# A minibinder against a DUF3455 domain-containing protein

Target, a DUF3455 domain-containing protein from an unclassified Mycoavidus: MKKQFVFLFYALLTATTLFSFTGKSIAADPTPIALPKDLPADLKLPDNEIVFLKLHAEGMQNYICREGQGWIFTEPVATLYDDKKVAVGRHSIGPSWVSTVDDSWAIGQAVKSFEPKNKNNIPWRLFTAKDHRGIGVFSDVTSILQVKTQGGKVPSSKPCSTVYHFNRTFPAQYKATYYFSKRKLD

Starting minibinder, 68 residues: RRYYREIIRYLIEELREKFPDDPAIQEKLDQFQDQLDRLEAGSGDDLGPRYDRFYKRFSRFYSELFQQ

Backbone model:
Amino acid sequence: MKKQFVFLFYALLTATTLFSFTGKSIAADPTPIALPKDLPADLKLPDNEIVFLKLHAEGMQNYICREGQGWIFTEPVATLYDDKKVAVGRHSIGPSWVSTVDDSWAIGQAVKSFEPKNKNNIPWRLFTAKDHRGIGVFSDVTSILQVKTQGGKVPSSKPCSTVYHFNRTFPAQYKATYYFSKRKLD
Amino acid sequence: RRYYREIIRYLIEELREKFPDDPAIQEKLDQFQDQLDRLEAGSGDDLGPRYDRFYKRFSRFYSELFQQ
């Protein structure tokens, strides 16, 4: 009697533990965020990735005038907004994307570019995430799309050709939409 | 703020790996690391303007090398 109750009690605990550990991917991929219908084929995301986040950037593309090189891009300085226009992150040197909510961040590397018809707009770009830090929204990012770019170019009225121009800086205002993807669950 | 410092350290290490045999670059990276360490250790005066000047100098240096 007591041995059978002890066995049934242990069997219930092990069965409960087995059900908990059979956690056959209780995590599911989020509902995908739709990409723009006008996304160029050159900027297509890998088939094994899903878009899970969309942020809106407002800020600057910064440049410095260098002899023999012209205007050199130095870094973005932008605030990232969610769809409710809440400031939730920063975009800066690296290039990096940082959550101001959870302090996670990713570093990207540009791998594809697409020139928009309006030459005043910086290219649309695909980045791969080459590294991450912290636990949060950016921990699992694998690709980043920069699209719907507005501005961010040095205007032709700002020459970079004489000693009077060298070492001047220019903060070119821009807006863009960033989409973030991660690997699909197997 | 603190995530910017972490990002700058990451980028310094990236440049060390990219230019391992360039003593002028390595010396400059040592100087930037020293300046960053002093800013992190500093506690008296307002560090905001000092950090902003450091960040601008580093961003210029990084961009000029990364463009190569």
């Amino acid at each position: 009697m007591k041995k059978q109750f002890v066995f049934l009690f242990y069997a219930l605990l092990t069965a409960t533990t087995l059900f908990s550990f059979t956690g056959k991917s209780i995590a599911a991929d989020p509902t995908p965020i739709a990409l723009p219908k006008d996304l160029p084929a050159d900027l297509k995301l890998p088939d094994n990735e899903i878009v899970f986040l969309k942020l809106h950037a407002e800020g600057m593309q910064n440049y410095i005038c260098r002899e023999g090189q012209g205007w050199i891009f130095t870094e973005p300085v932008a605030t990232l907004y969610d769809d409710k226009k809440v400031a939730v992150g920063r975009h800066s040197i690296g290039p990096s994307w940082v959550s101001t909510v959870d302090d996670s961040w990713a570093i990207g590397q540009a791998v594809k570019s697409f020139e928009p018809k309006n030459k005043n707009n910086i290219p649309w770009r695909l980045f791969t995430a080459k590294d991450h830090r912290g636990i949060g929204v950016f921990s699992d990012v694998t690709s980043i799309l920069q699209v719907k770019t507005q501005g961010g170019k040095v205007p032709s009225s700002k020459p970079c050709s004489t000693v009077y121009h060298f070492n001047r800086t220019f903060p070119a205002q821009y807006k863009a939409t960033y989409y973030f993807s991660k690997r699909k669950l197997d | 703020r603190r995530y910017y410092r972490e990002i700058i350290r990451y980028l310094i290490e990236e440049l060390r790996e990219k230019f391992p045999d360039d003593p002028a670059i390595q010396e400059k990276l040592d100087q930037f690391q020293d300046q960053l360490d002093r800013l992190e250790a500093g506690s008296g005066d307002d560090l905001g303007p000092r950090y902003d000047r450091f960040y601008k100098r580093f961003s210029r240096f990084y961009s000029e090398l990364f463009q190569q």

The site lay mostly on the target's β-strands. Binder helix 1 crossed target I93, G94, S96, V98, W105 and I107, beside the charged D103, K130, D131 and R133. Helix 3 shared target I93 and extended over E75, T74, I72, I64 and R66.

All structures and binding outcomes here were computed, and none was measured. Substitutions refer to the binder, and each variant was built on and compared with the current lead, initially the starting design.

## Helix 1 and the target's V98–D103 edge

The first variant was R2Y/L11M. Binder R2 had formed a salt bridge with target D103, and L11 had rested on target I93 and G94. Predicted affinity turned out lower. M11 kept leucine's partners, whereas Y2 found no stable contact. Either the lost charge or methionine's greater flexibility could have been responsible.

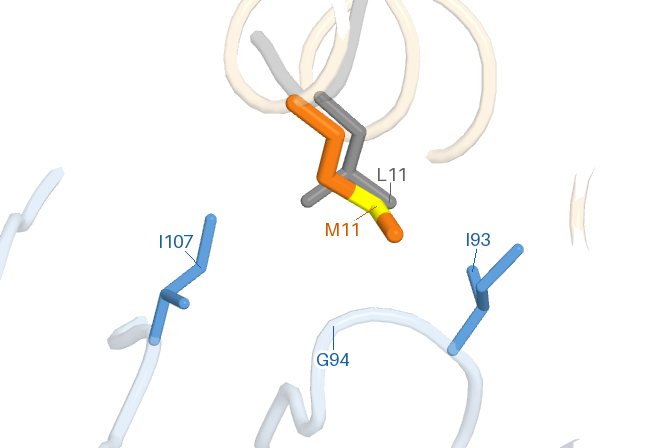
L11M beside target I93, G94 and I107, with the old side chain gray, the new one orange and target residues blue. In every panel, a dashed line is a polar contact in that particular model; the description keeps to bonds found in a majority of the models.

Y3P replaced a tyrosine lying against target V98. It left modelled binding essentially unchanged and was not kept. P3 touched target V98 and D103, while binder R2 lost its salt bridge. Proline was probably tolerated because a helix's first turn does not need its backbone NH groups for helical hydrogen bonds.

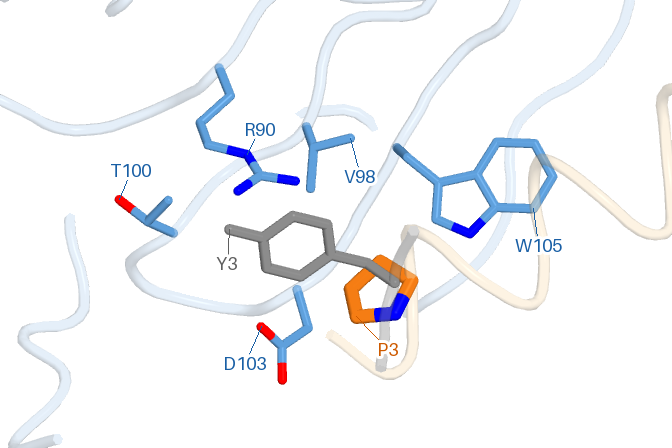
Y3P near target V98, D103 and W105.

## Both helices along the sheet

Y3P/R60N/S63G combined that proline with substitutions in helix 3. Binder R60 had touched target I64 and hydrogen-bonded to N167, close to the target's R66; binder S63 had rested on target T74. Predicted affinity improved, and this variant became the current lead. N60 retained I64, G63 only grazed the surface, and binder Y55 and Y62 gained hydrogen bonds to target S92 and the G94 backbone, respectively. Relief of repulsion between the arginines was a plausible cause, though R60N was not isolated.

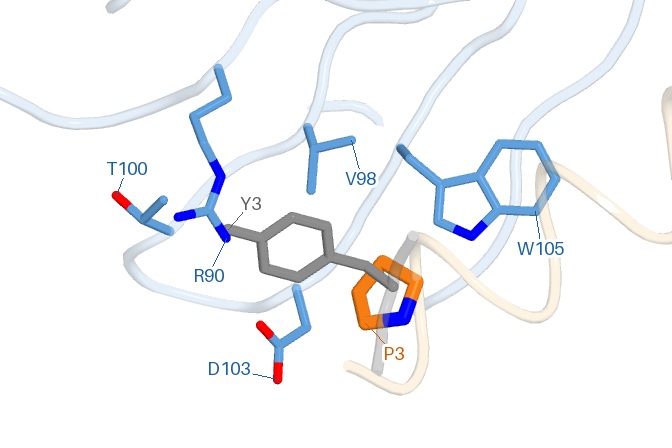
Y3P with target R90, V98, T100, D103 and W105.

I7P/Y62I altered both helices. Binder I7 had packed against target S96 and W105, and Y62 against target I93 while bonding to G94. Judged against the current lead, the pair conferred greatly diminished predicted binding. No reliable binding geometry emerged, so new contacts could not be read. A proline this far into helix 1 may have disrupted it, and losing the tyrosine may also have mattered.

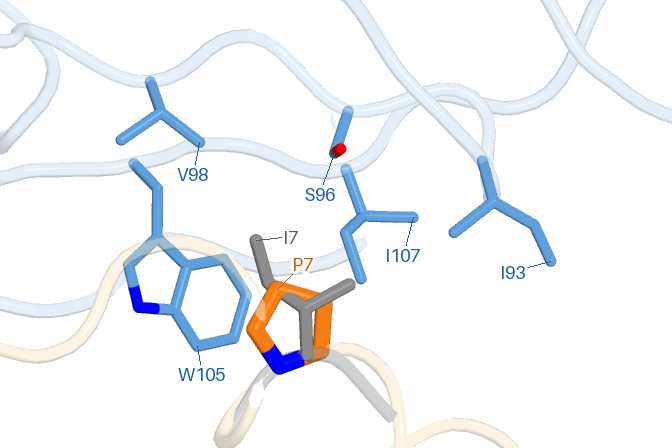
I7P laid onto the earlier design's pose, near target S96, W105 and I107.

Y4F/S59Y changed two marginal contacts: binder Y4 had brushed target S92, and S59 had brushed target T74, E75 and I93. For predicted binding, the combination was harmful. F4 reached target R90, and Y59 settled on E75 and I93, but binder Y55 lost its packing there and its bond to S92. The new ring seemed to compete with its neighbor for one surface.

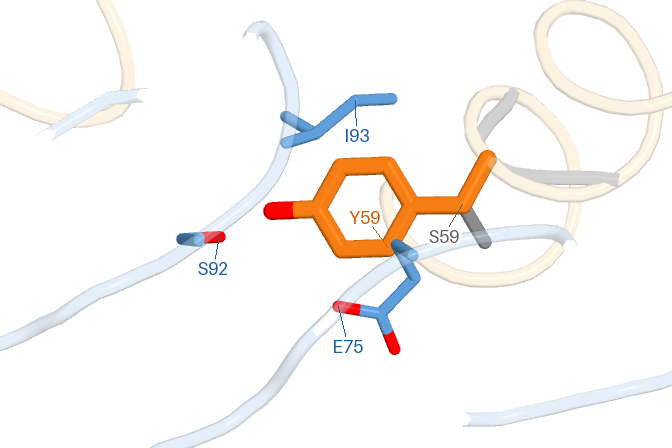
S59Y beside target E75, S92 and I93.

## Around target W105 and R133

In E6H/K56L/Q68V, binder E6 had packed against and hydrogen-bonded to target W105, K56 had paired with target E75, and Q68 had skimmed target Q69. This combination worsened modelled binding sharply. H6 turned to target R133, while L56 and V68 made no lasting contact. Removing charges that complemented the target on both helices may have been costly.

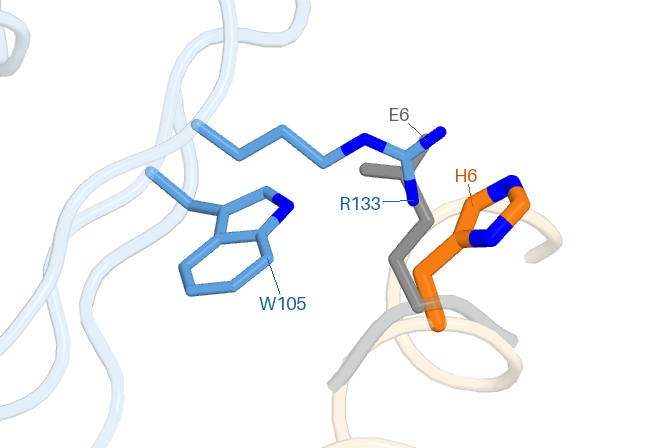
E6H with target W105 and R133.

E6R/I7F replaced two binder residues that touched target W105, with I7 also touching target S96. Computed affinity turned out much lower. F7 spread across target I93, S96, W105 and I107, but R6 scarcely reached W105, and binder P3 and L11 lost contacts. The larger ring may have shifted the helix, and arginine may have been repelled by target R133.

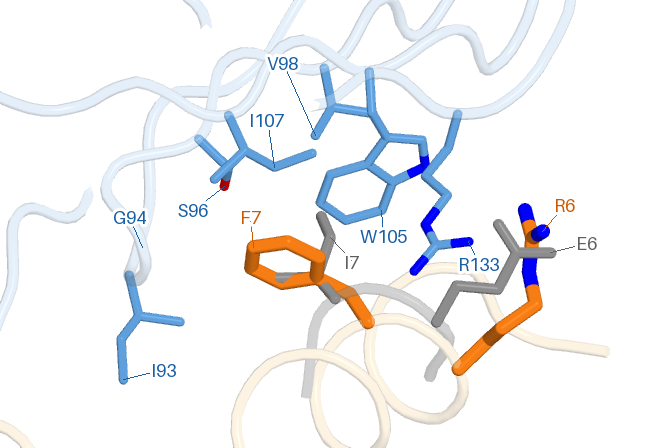
E6R and I7F among target I93, S96, W105, I107 and R133.

Before P3K/Y4I/Y10F, binder P3 had touched target V98 and D103, Y4 had grazed target S92, and Y10 had covered target W105, I107 and D131. The substitutions weakened predicted binding. Each new residue kept the same partners, so the direct contacts did not explain the result. Elsewhere, binder E6 lost its packing on W105 and Y55 its bond to S92.

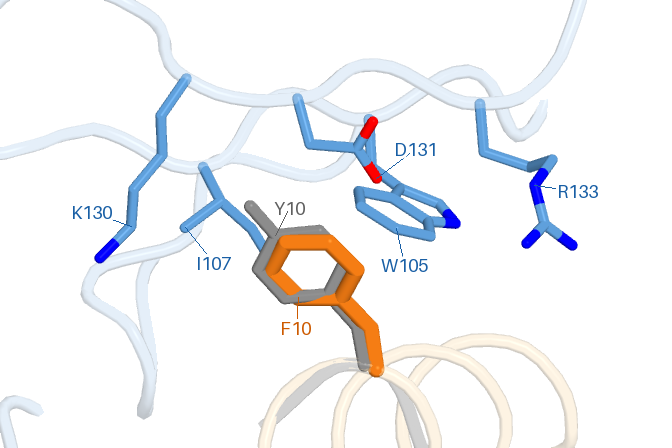
Y10F beside target W105, I107 and D131.

P3R/Y10R put arginines at two of those positions, which had touched target D103 and D131, respectively. For this variant, predicted affinity declined. Both arginines formed salt bridges with those aspartates, but R10 gave up the tyrosine's packing. Exposed ion pairs often barely repay the cost of shedding water, which may be why these brought no net benefit.

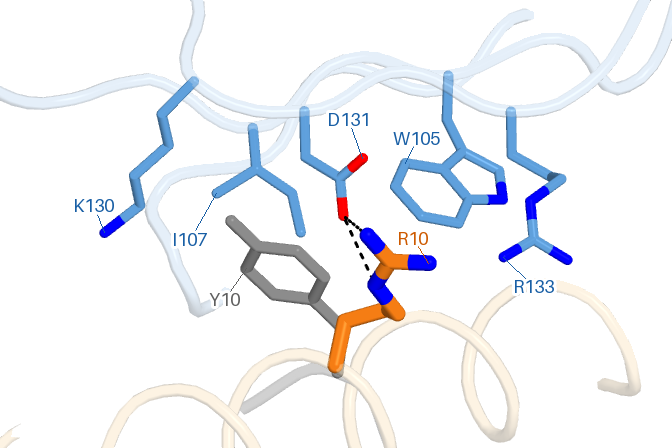
Y10R near target W105, I107, D131 and R133.

P3D/E6Q replaced the proline on target V98 and D103 and the glutamate bonded to target W105. Against the current lead, it conferred no clear change in modelled binding and was not kept. D3 had no consistent partner, and Q6 hardly touched W105. Those contacts therefore appeared dispensable, at least with a neutral residue at position 6 and an acid nearby.

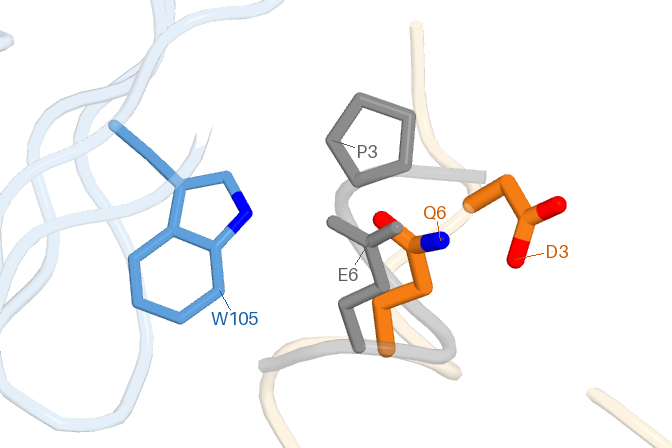
P3D and E6Q near target W105, with the old binder laid onto the new pose.

E6Y/Y62I exchanged the same glutamate along with the tyrosine on target I93 and G94. The pair was detrimental to predicted binding. Y6 lay against target W105 and R133, but I62 had no stable contact. The shorter, branched side chain probably could not span the gap, although its effect was not separated from that of E6Y.

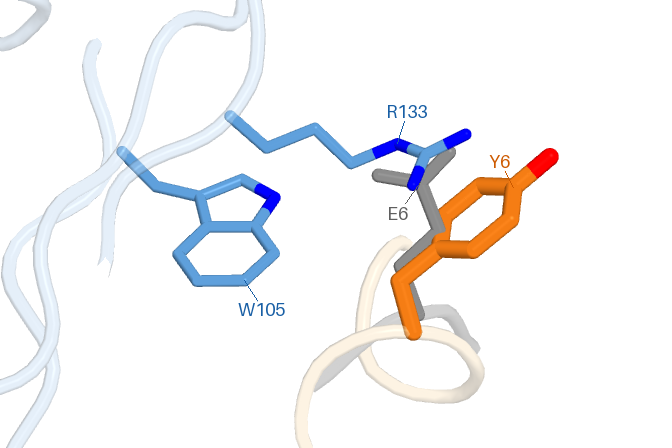
E6Y beside target W105 and R133.

Next came Y4F/E6K/F58W, at binder positions that had respectively grazed target S92, bonded to W105 and packed against I93. It worsened computed binding severely. F4 rested on S92, but K6 and W58 barely met their predecessors' partners. Tryptophan may have fitted poorly, and, as with E6R, a positive charge near target R133 was a plausible liability.

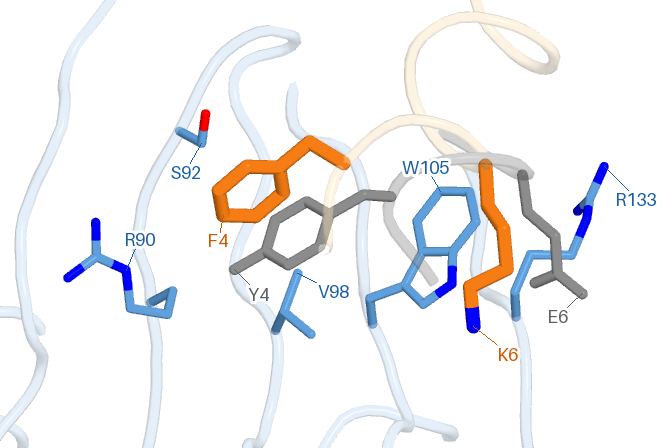
Y4F and E6K with target S92, V98, W105 and R133.

## Target E75, I93 and the interface margins

Y55R replaced a tyrosine that had hydrogen-bonded to target E75 and S92 and packed against E75 and I93. Predicted affinity turned out higher, making this the current lead. R55 formed a salt bridge with E75, and binder Y4, I7 and S59 gained packing on target V98, I107 and T74, respectively. This single substitution suggested that the acidic patch preferred a complementary charge, perhaps also letting the helices seat better.

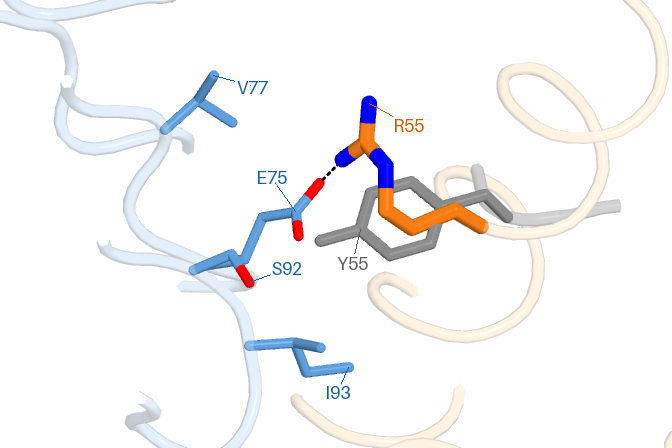
Y55R beside target E75, V77, S92 and I93.

In Y10R/R55H/S59A, binder Y10 had touched target I107 and D131, R55 had paired with target E75, and S59 had lain on target T74 and E75. The substitutions left predicted binding about the same and were not carried forward. R10 kept its packing and added a salt bridge to D131, H55 hydrogen-bonded to E75, and A59 still touched E75. Each may have been tolerated, or gains and losses may have cancelled.

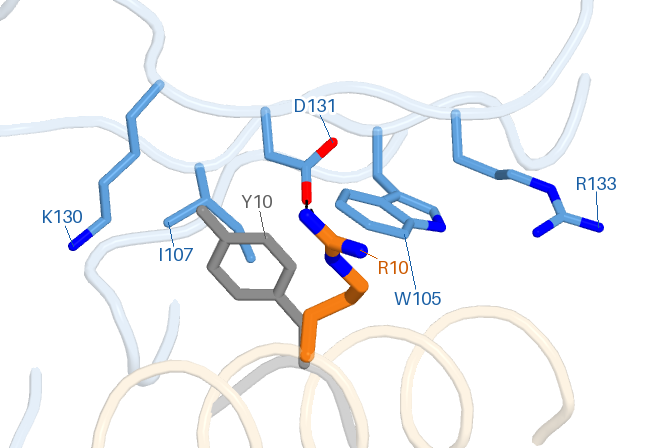
Y10R among target I107, K130 and D131.

R9E/F61L changed two binder residues, in helices 1 and 3, that had no persistent target contact. Modelled affinity improved, and the variant became the current lead. Neither new residue engaged the target, although binder R55 and S59 now reached target I93 and Y4 left target R90. Altered overall charge or helix packing might have helped, but the contacts offered no firm explanation.

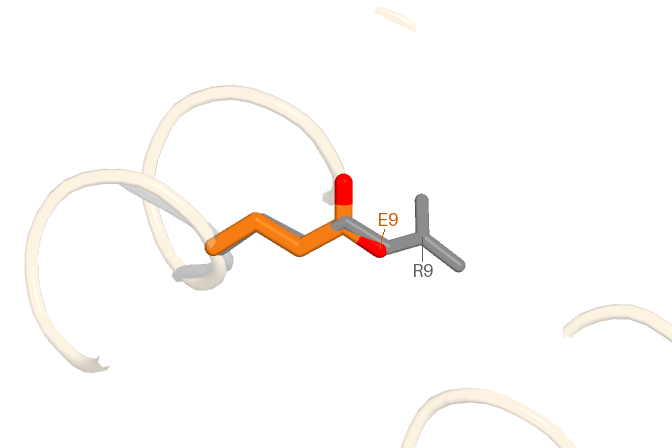
R9E, with no target residue close enough to be drawn.

R55Y restored tyrosine where arginine had paired with target E75 and packed against E75 and I93. Relative to the current lead, it conferred diminished predicted binding. Y55 kept both packing partners but offered a hydrogen bond in place of the salt bridge, and helix 1 lost some contacts. The reversal supported the inference that charge mattered here.

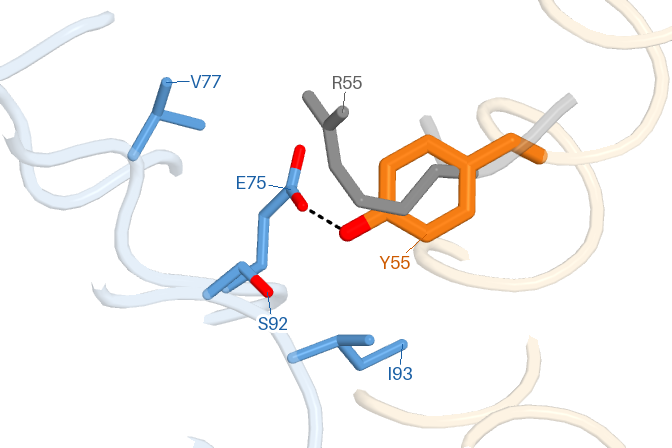
R55Y with target E75, V77, S92 and I93.

R55M put a flexible, uncharged chain in place of that same partner of target E75 and I93. For modelled binding, this was harmful. M55 retained only I93, and binder S59 lost its contact there. A long nonpolar chain apparently could not replace arginine's charged tip.

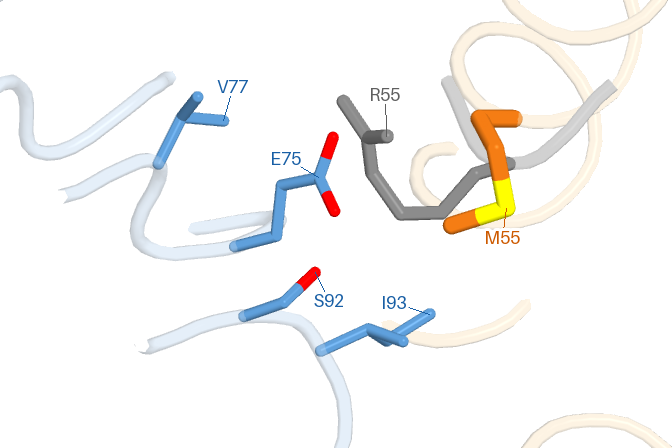
R55M near target E75, V77, S92 and I93.

Y10V/F66T shrank two aromatic residues: binder Y10 had covered target I107, K130 and D131, while F66 had no regular target partner. The pair tended to leave predicted binding alone and was not adopted. V10 touched only I107, T66 remained unengaged, and binder I8 and L11 gained packing on target I93 and I107, respectively. These neighbors may have compensated for the missing ring.

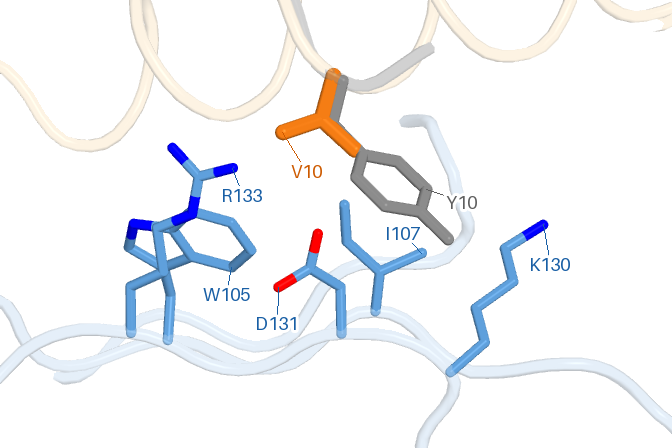
Y10V beside target I107, K130 and D131.

## The interface as a whole

The best design carried Y3P/R9E/Y55R/R60N/F61L/S63G. It was predicted to bind far better than the starting design, with a confidently modelled interface.

Its sequence: RRPYREIIEYLIEELREKFPDDPAIQEKLDQFQDQLDRLEAGSGDDLGPRYDRFRKRFSNLYGELFQQ

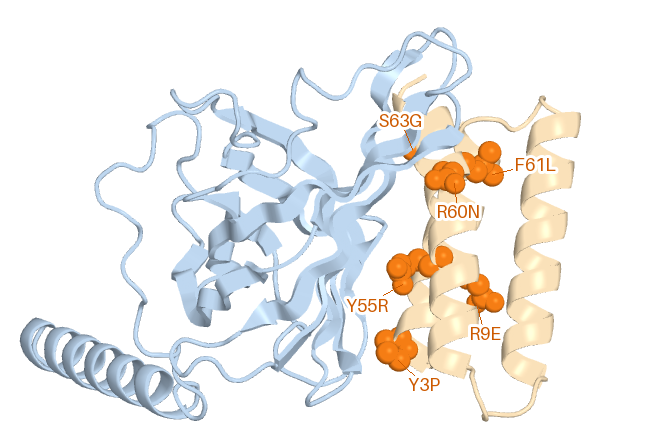
The final complex, with the target pale blue, the binder pale orange and side chains that differ from the start as orange spheres.

The predictions favored a nonpolar center, with binder I7 on target S96, W105 and I107, and binder L11, F58 and Y62 around target I93. Every variant that altered these aliphatic and aromatic residues fared worse, though always alongside other substitutions.

Around that center, they favored complementary charges. The clearest case was binder R55 against target E75, where arginine surpassed tyrosine and methionine. Binder E14 and E64 paired with target K130 and R66 but were never varied. A neutral N60 near target R66, and E9 and L61 outside the contact surface, belonged to favorable combinations. Position 6 appeared to suit glutamate or glutamine, position 59 a small residue, and position 10 several kinds of side chain.

The features to avoid, all inferred from combined substitutions, were proline within helix 1 beyond its first turn, positive charge at positions 3 or 6, loss of the lysine at 56, and extra bulk at 7, 58 or 59.